Interviewer: What stands out at this site?

Designer: A tryptophan in a target loop, among many lysines and arginines. The target is an HNH domain-containing protein from Hyphomicrobiales, possibly just one domain of it. All structures and binding effects here come from computation, not measurement.

Interviewer: The target sequence is: MCQMNNSNKLTKLRTVQAKKQNWRCFYCGFQMWDGDPTLFSERYHLPVRSLNRFRCTAEHLKPRMDGGEDRPENLVAACKFCNQTRHRMGKVLSPATYQRHVRNRITAWKWHPLACHHLLK

The starting design, a 72-residue minibinder, is: QSAEAELREVYKKLLRRYYKKNGLPMPSEEEIERMAEEFARADLRGELDSEIEDAFEEIYEELFEEGEEEEY

Modelled complex:
Amino acid sequence: MCQMNNSNKLTKLRTVQAKKQNWRCFYCGFQMWDGDPTLFSERYHLPVRSLNRFRCTAEHLKPRMDGGEDRPENLVAACKFCNQTRHRMGKVLSPATYQRHVRNRITAWKWHPLACHHLLK
Amino acid sequence: QSAEAELREVYKKLLRRYYKKNGLPMPSEEEIERMAEEFARADLRGELDSEIEDAFEEIYEELFEEGEEEEY
Repeated sequence: MCQMNNSNKLTKLRTVQAKKQNWRCFYCGFQMWDGDPTLFSERYHLPVRSLNRFRCTAEHLKPRMDGGEDRPENLVAACKFCNQTRHRMGKVLSPATYQRHVRNRITAWKWHPLACHHLLK
Repeated sequence: QSAEAELREVYKKLLRRYYKKNGLPMPSEEEIERMAEEFARADLRGELDSEIEDAFEEIYEELFEEGEEEEY
């Protein structure tokens, strides 16, 4: 039987969640990529500088630094921008509050660059 | 903790970052609290002023660009 290291386990858990989410970010709803970013860039005609923004990541609902574990109930798929920003705001908003905050900013056109908004459709 | 209380804490940190970034005199703690409360309430209603949205958008972009390969 295959034994997986911790990084492989996290990636598999993240991917299970991403598939359930139809590869849309848990917070902003924008399309995400995994693997080869070139295919995503060509499909959606994104500026090169924006590609990394939408990389699919494993988002810990309870942060690791607060004791959050690598378990399915604590993981969702989120784009790199949403994941990183949540943890760098100085206060880690609860998932529900952060999702509301993000979506209000998207409605105001102040979260992602305008050129990327077709990823929401 | 309520969504408003969470957002107040975030807005206090964003406000301090804004004043520091722009070399402006730091407002008193009482003034920071008052502004953060107003902004948190406006955020929840989807009514945050566009100039305030612009200022914080810049901060969010800087936070993303400052981040390197960190995992959370």

Does Q1M improve predicted binding?

Designer: No, it's roughly neutral. The binder's first residue gives up a hydrogen bond to target K91, which methionine only grazes. That bond appears dispensable.

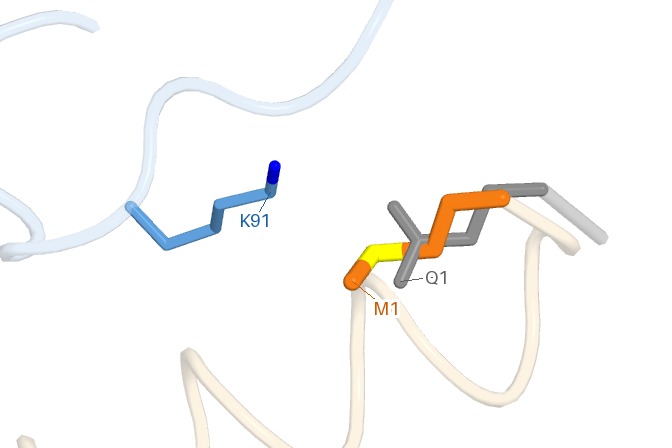
Q1M beside target K91, with the old side chain gray, the new one orange and target residues blue. Throughout, dashed lines are the polar contacts of just the one model drawn; the text goes by what most predictions agree on, which may be fewer bonds.

Interviewer: If the baseline acquires Y60I, which way does predicted binding move?

Designer: Probably nowhere. In the binder's third helix, Y60 packs against target T85, M89, H101 and W111 and hydrogen-bonds to H101. Isoleucine keeps only T85 and M89, though new contacts from binder K13 and E61 may compensate.

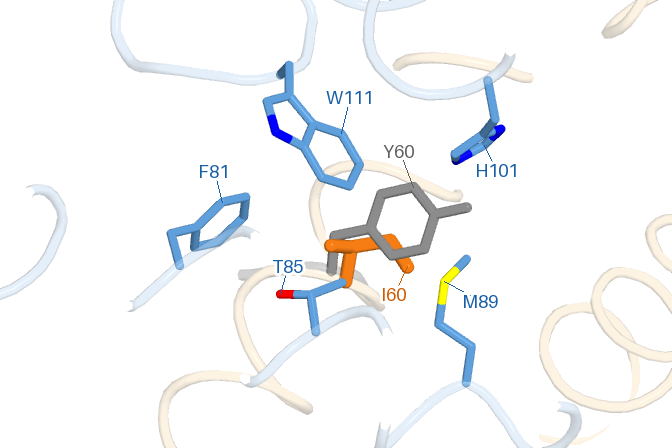
Y60I with target T85, M89, H101 and W111.

Interviewer: What is the expected effect of L63A?

Designer: Weaker binding. This third-helix leucine rests against target R88, which alanine scarcely reaches. Arginine's long hydrocarbon stem probably benefits from a sizeable nonpolar neighbour.

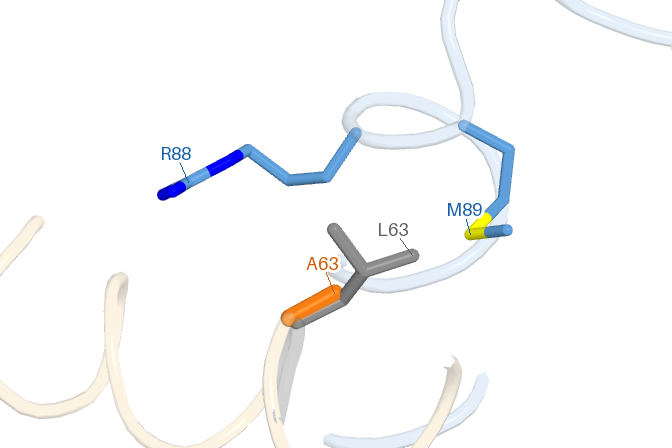
L63A with target R88 and M89.

Interviewer: Is modelled binding enhanced in the L7T variant?

Designer: No, greatly diminished. In the first helix, L7 nestles against target L93, T97 and H101. With threonine, no reliable binding arrangement emerges; it is presumably too short and polar for that patch.

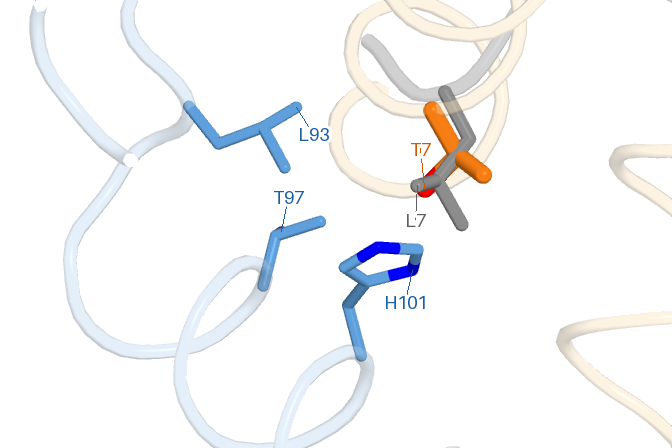
L7T laid onto the baseline pose, with target L93, T97 and H101.

Interviewer: Does E70D improve predicted binding?

Designer: No, it changes little. E70, in the binder's tail, forms a salt bridge with target R88. The shorter aspartate finds no lasting partner, suggesting that the bridge contributes little.

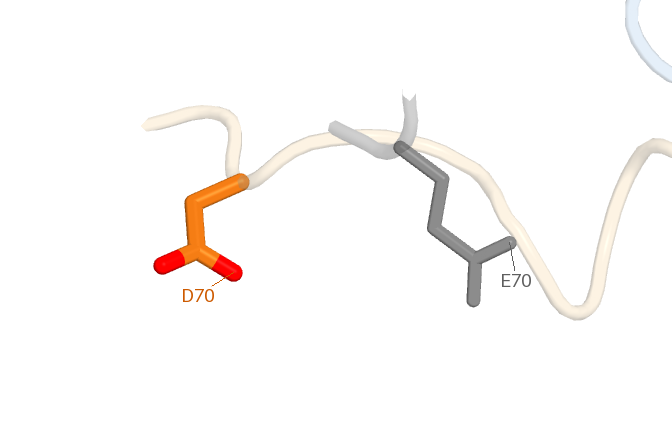
E70D, with the old binder laid onto the new pose and no target residue near enough to draw.

Interviewer: Suppose the baseline takes E6Y. Where does modelled binding go?

Designer: Sharply downward, most likely. First-helix E6 lies against target K91 and T97 and hydrogen-bonds to T97, S94 and the S94 backbone. Tyrosine leaves no convincing pose, probably because its ring cannot reproduce those bonds.

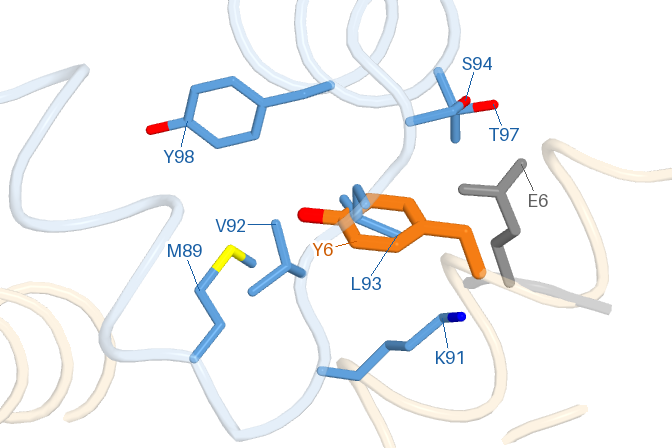
E6Y laid onto the baseline pose, with target K91, L93, S94 and T97.

Interviewer: Briefly, what should E57Q do?

Designer: It is expected to enhance binding, and this variant becomes the baseline. In the third helix, E57 merely leans on target K110. Glutamine keeps that contact, packs against W111, and hydrogen-bonds to R105 and the backbones of K110 and W111. Its amide can donate hydrogen bonds, unlike a carboxylate, which may explain the fit. Binder S50 also gains a bond to target K110, while binder E53 loses its salt bridge to R105.

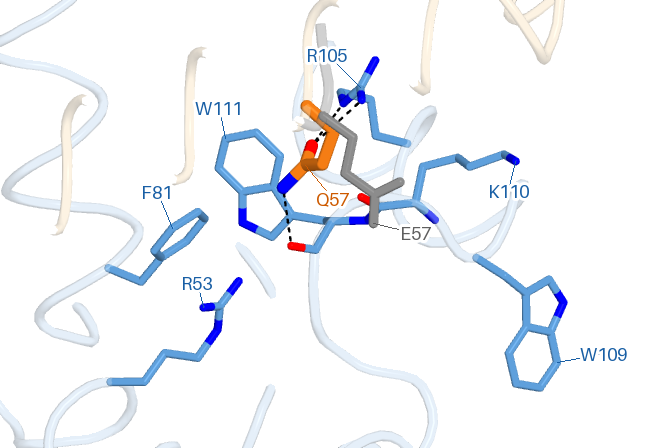
E57Q with target R105, K110 and W111.

Interviewer: Is predicted binding enhanced by E68D?

Designer: No, essentially unaltered. This tail residue goes from brushing target K80 and Q84 to forming a salt bridge with K80. Water may compete away the benefit of such an exposed pair.

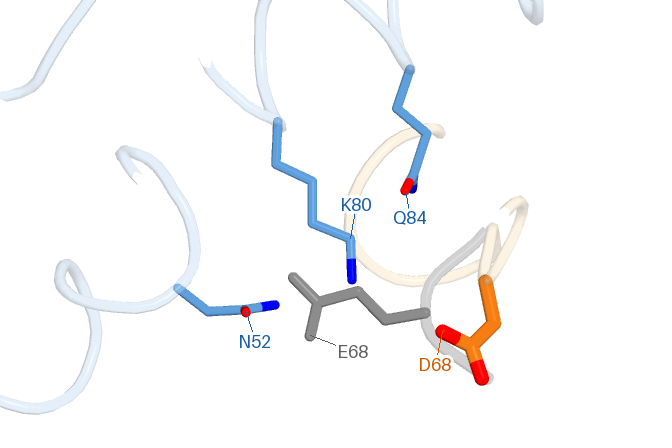
E68D with target N52, K80 and Q84.

Interviewer: Does L44E help binding in the model?

Designer: No, it's about even. Second-helix L44 packs against target R100 and bonds to it through the binder backbone. Glutamate only skims R100 and N104, so those contacts seem expendable.

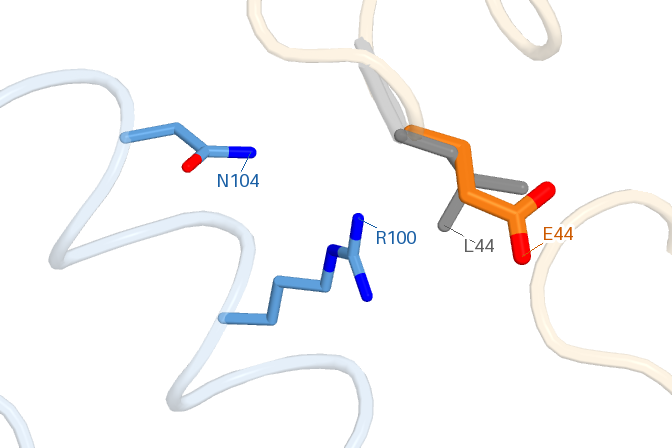
L44E with target R100 and N104.

Interviewer: With G67Q added, which way would predicted binding move?

Designer: Downward, most likely. This tail glycine hardly meets target Q84 and R88, and glutamine only brushes R88. Far away, binder E6 and V10 lose some packing. The local contacts don't explain the decline.

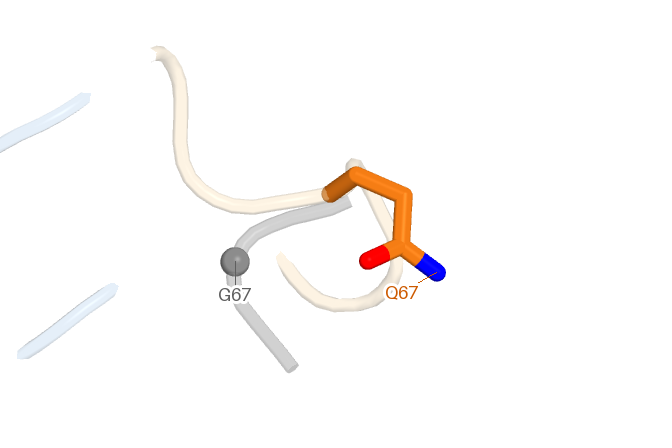
G67Q, with the old binder laid onto the new pose and no target residue within drawing range.

Interviewer: What is the expected effect of E71K?

Designer: Next to none. The tail glutamate has only a glancing contact with target K80. Lysine puts positive charge near R55 and K80, but binder E68 gains bonds to target K80 and Q84, perhaps offsetting the repulsion.

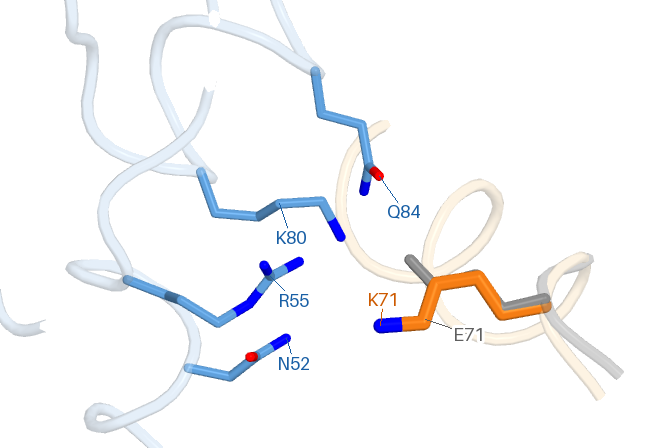
E71K with target R55, K80 and Q84.

Interviewer: Is modelled binding enhanced in the E6H variant?

Designer: No, severely diminished. The glutamate's bonds to target S94 and T97 give way to no dependable pose. Histidine can hydrogen-bond, but like tyrosine it seems to lack the shape and charge for this spot.

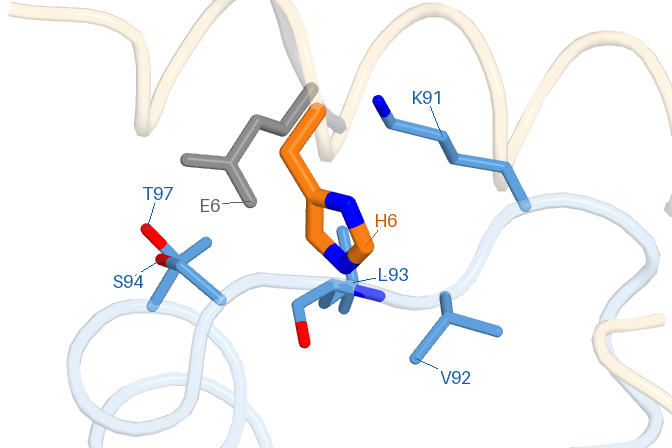
E6H laid onto the baseline pose, with target K91, S94 and T97.

Interviewer: Does L7G improve predicted binding?

Designer: No, it makes it far worse. Glycine removes the side chain covering target L93, T97 and H101, and the binder finds no settled placement. Together with threonine, that suggests a need for nonpolar bulk.

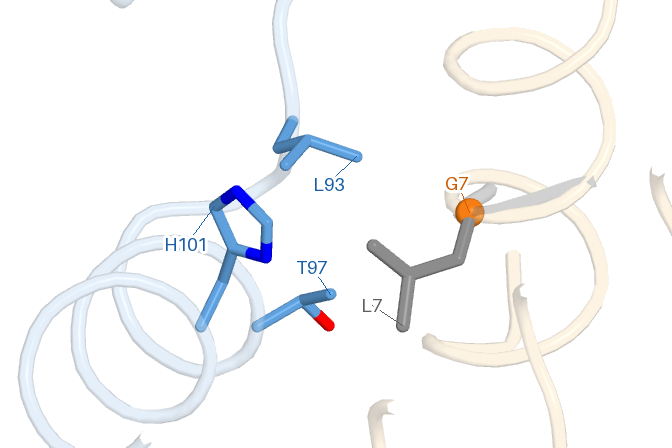
L7G laid onto the baseline pose, with target L93, T97 and H101.

Interviewer: If the baseline gains F64W, where does modelled binding go?

Designer: It probably stays flat. Third-helix F64 packs against target R53, K80, F81 and Q84, with a backbone bond to Q84. Tryptophan keeps all that and reaches N52, while some packing elsewhere is lost. Either ring seems to fit.

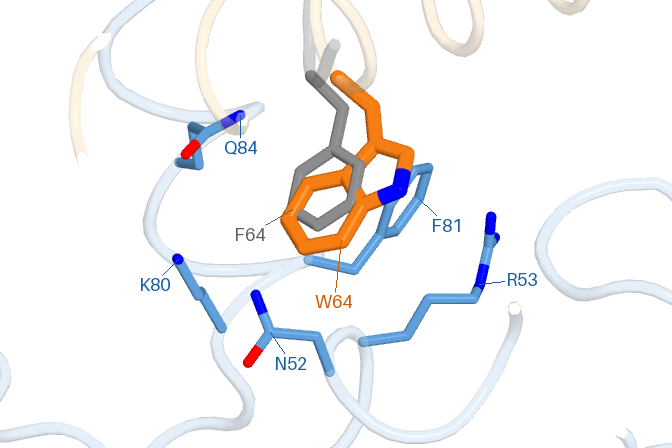
F64W with target N52, R53, K80, F81 and Q84.

Interviewer: In short, what is expected of Y60K?

Designer: Much weaker binding. Tyrosine now contacts target T85, M89, H101, R105 and W111. Lysine holds none steadily, and the binder shifts. Since isoleucine was tolerated earlier, the likely trouble is putting positive charge on a partly nonpolar patch beside R105.

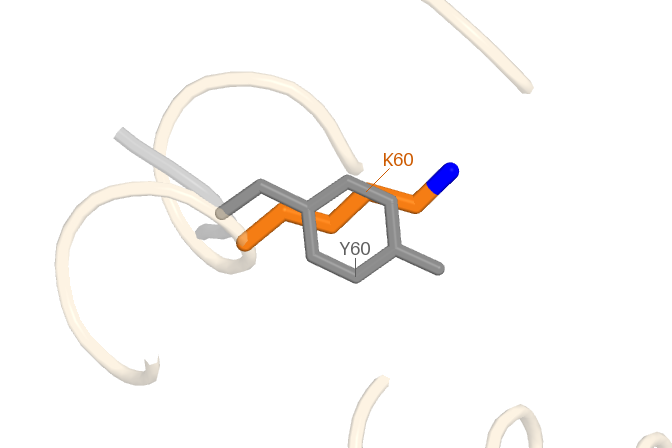
Y60K, with the old binder laid onto the new pose and no target residue close enough to show.

Interviewer: Is predicted binding enhanced by E53M?

Designer: Yes, enhanced, and the substitution joins E57Q in the baseline. Third-helix E53, already without its salt bridge, packs against target R105 and K110 and makes a backbone bond to R105. Methionine keeps these and adds A108. A flexible nonpolar chain plausibly suits that methyl group and the neighbouring hydrocarbon stems, even though binder Q57 loses its K110 contacts.

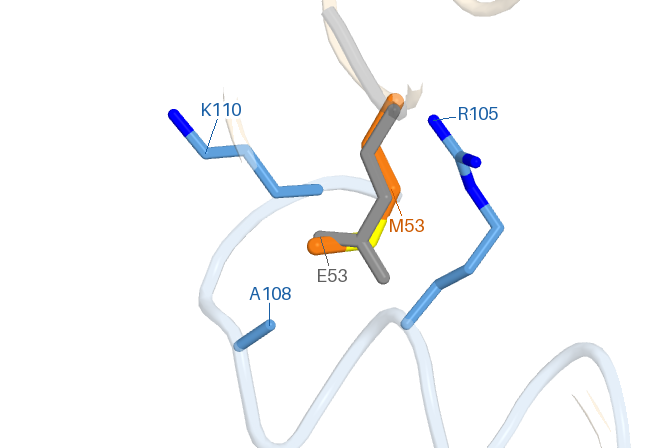
E53M with target R105, A108 and K110.

Interviewer: Does S50K improve modelled binding?

Designer: No, it makes it worse. Third-helix S50 hydrogen-bonds to target K110, whereas lysine just lies against it. Trading a bond for adjacent positive charges is the likely cost.

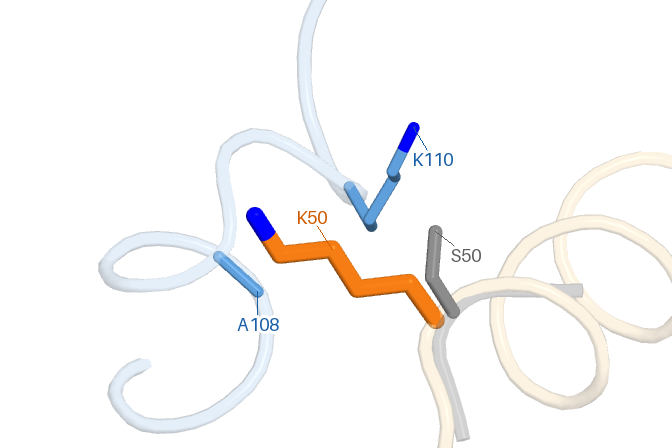
S50K with target A108 and K110.

Interviewer: Given D43L, which way would predicted binding move?

Designer: Steeply downward, most likely. Second-helix D43 packs against and hydrogen-bonds to target H101, while its backbone bonds to N104. Leucine yields no trustworthy pose, possibly because its side chain cannot make the H101 bond.

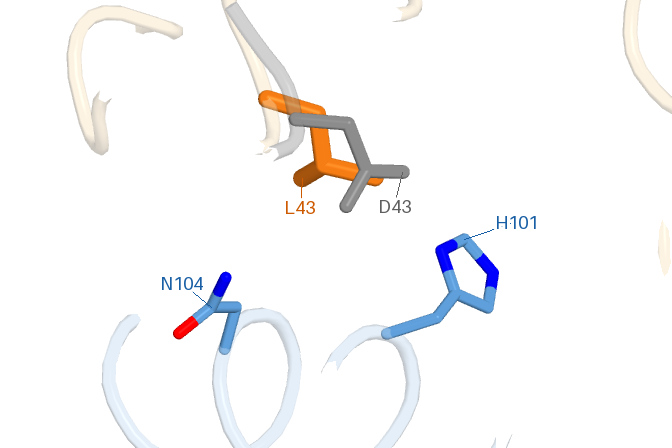
D43L laid onto the baseline pose, with target H101 and N104.

Interviewer: What is the expected effect of E69D?

Designer: Essentially none. This tail residue goes from grazing target K80 to forming salt bridges with R55 and K80. Again, charge pairs in the tail appear to count for little.

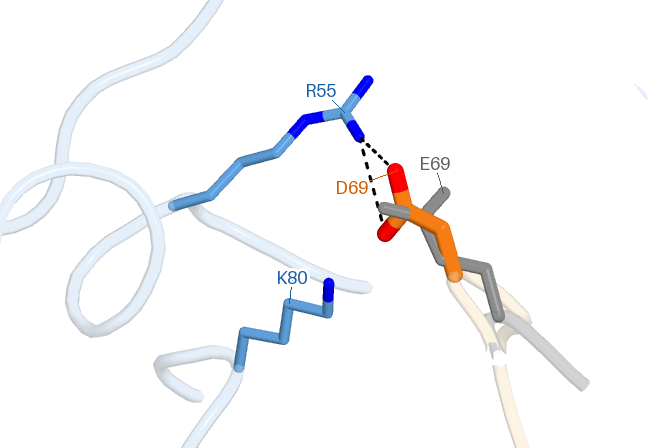
E69D with target R55 and K80.

Interviewer: Which design comes out best overall?

Designer: The one carrying E57Q and E53M, predicted to bind far better than the start, with a confidently modelled interface: QSAEAELREVYKKLLRRYYKKNGLPMPSEEEIERMAEEFARADLRGELDSEIMDAFQEIYEELFEEGEEEEY

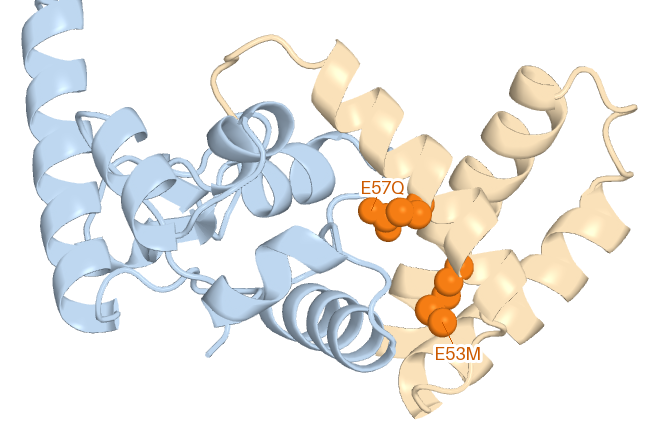
The final complex, target pale blue and binder pale orange, with the side chains at binder positions 53 and 57 as orange spheres.

Interviewer: So what does this target want from a binder?

Designer: The predictions favor keeping binder E6 for hydrogen bonds to target S94 and T97, L7 for nonpolar packing around L93, and D43 for its bond to H101. Along the third helix, they favor serine at 50 beside target K110, methionine at 53 against A108, and glutamine at 57 bonding to R105 and the W111 backbone. Binder position 60 suits an uncharged, largely hydrophobic side chain, 63 suits leucine, and 64 takes either aromatic tried.

They argue against rings at 6, small residues at 7 or 63, leucine at 43, lysine at 50 or 60, and glutamine in place of G67. Although the site is rich in positive charge, extra salt bridges from the tail bring no predicted gain, and both improvements replace a glutamate with a neutral side chain that makes more contact.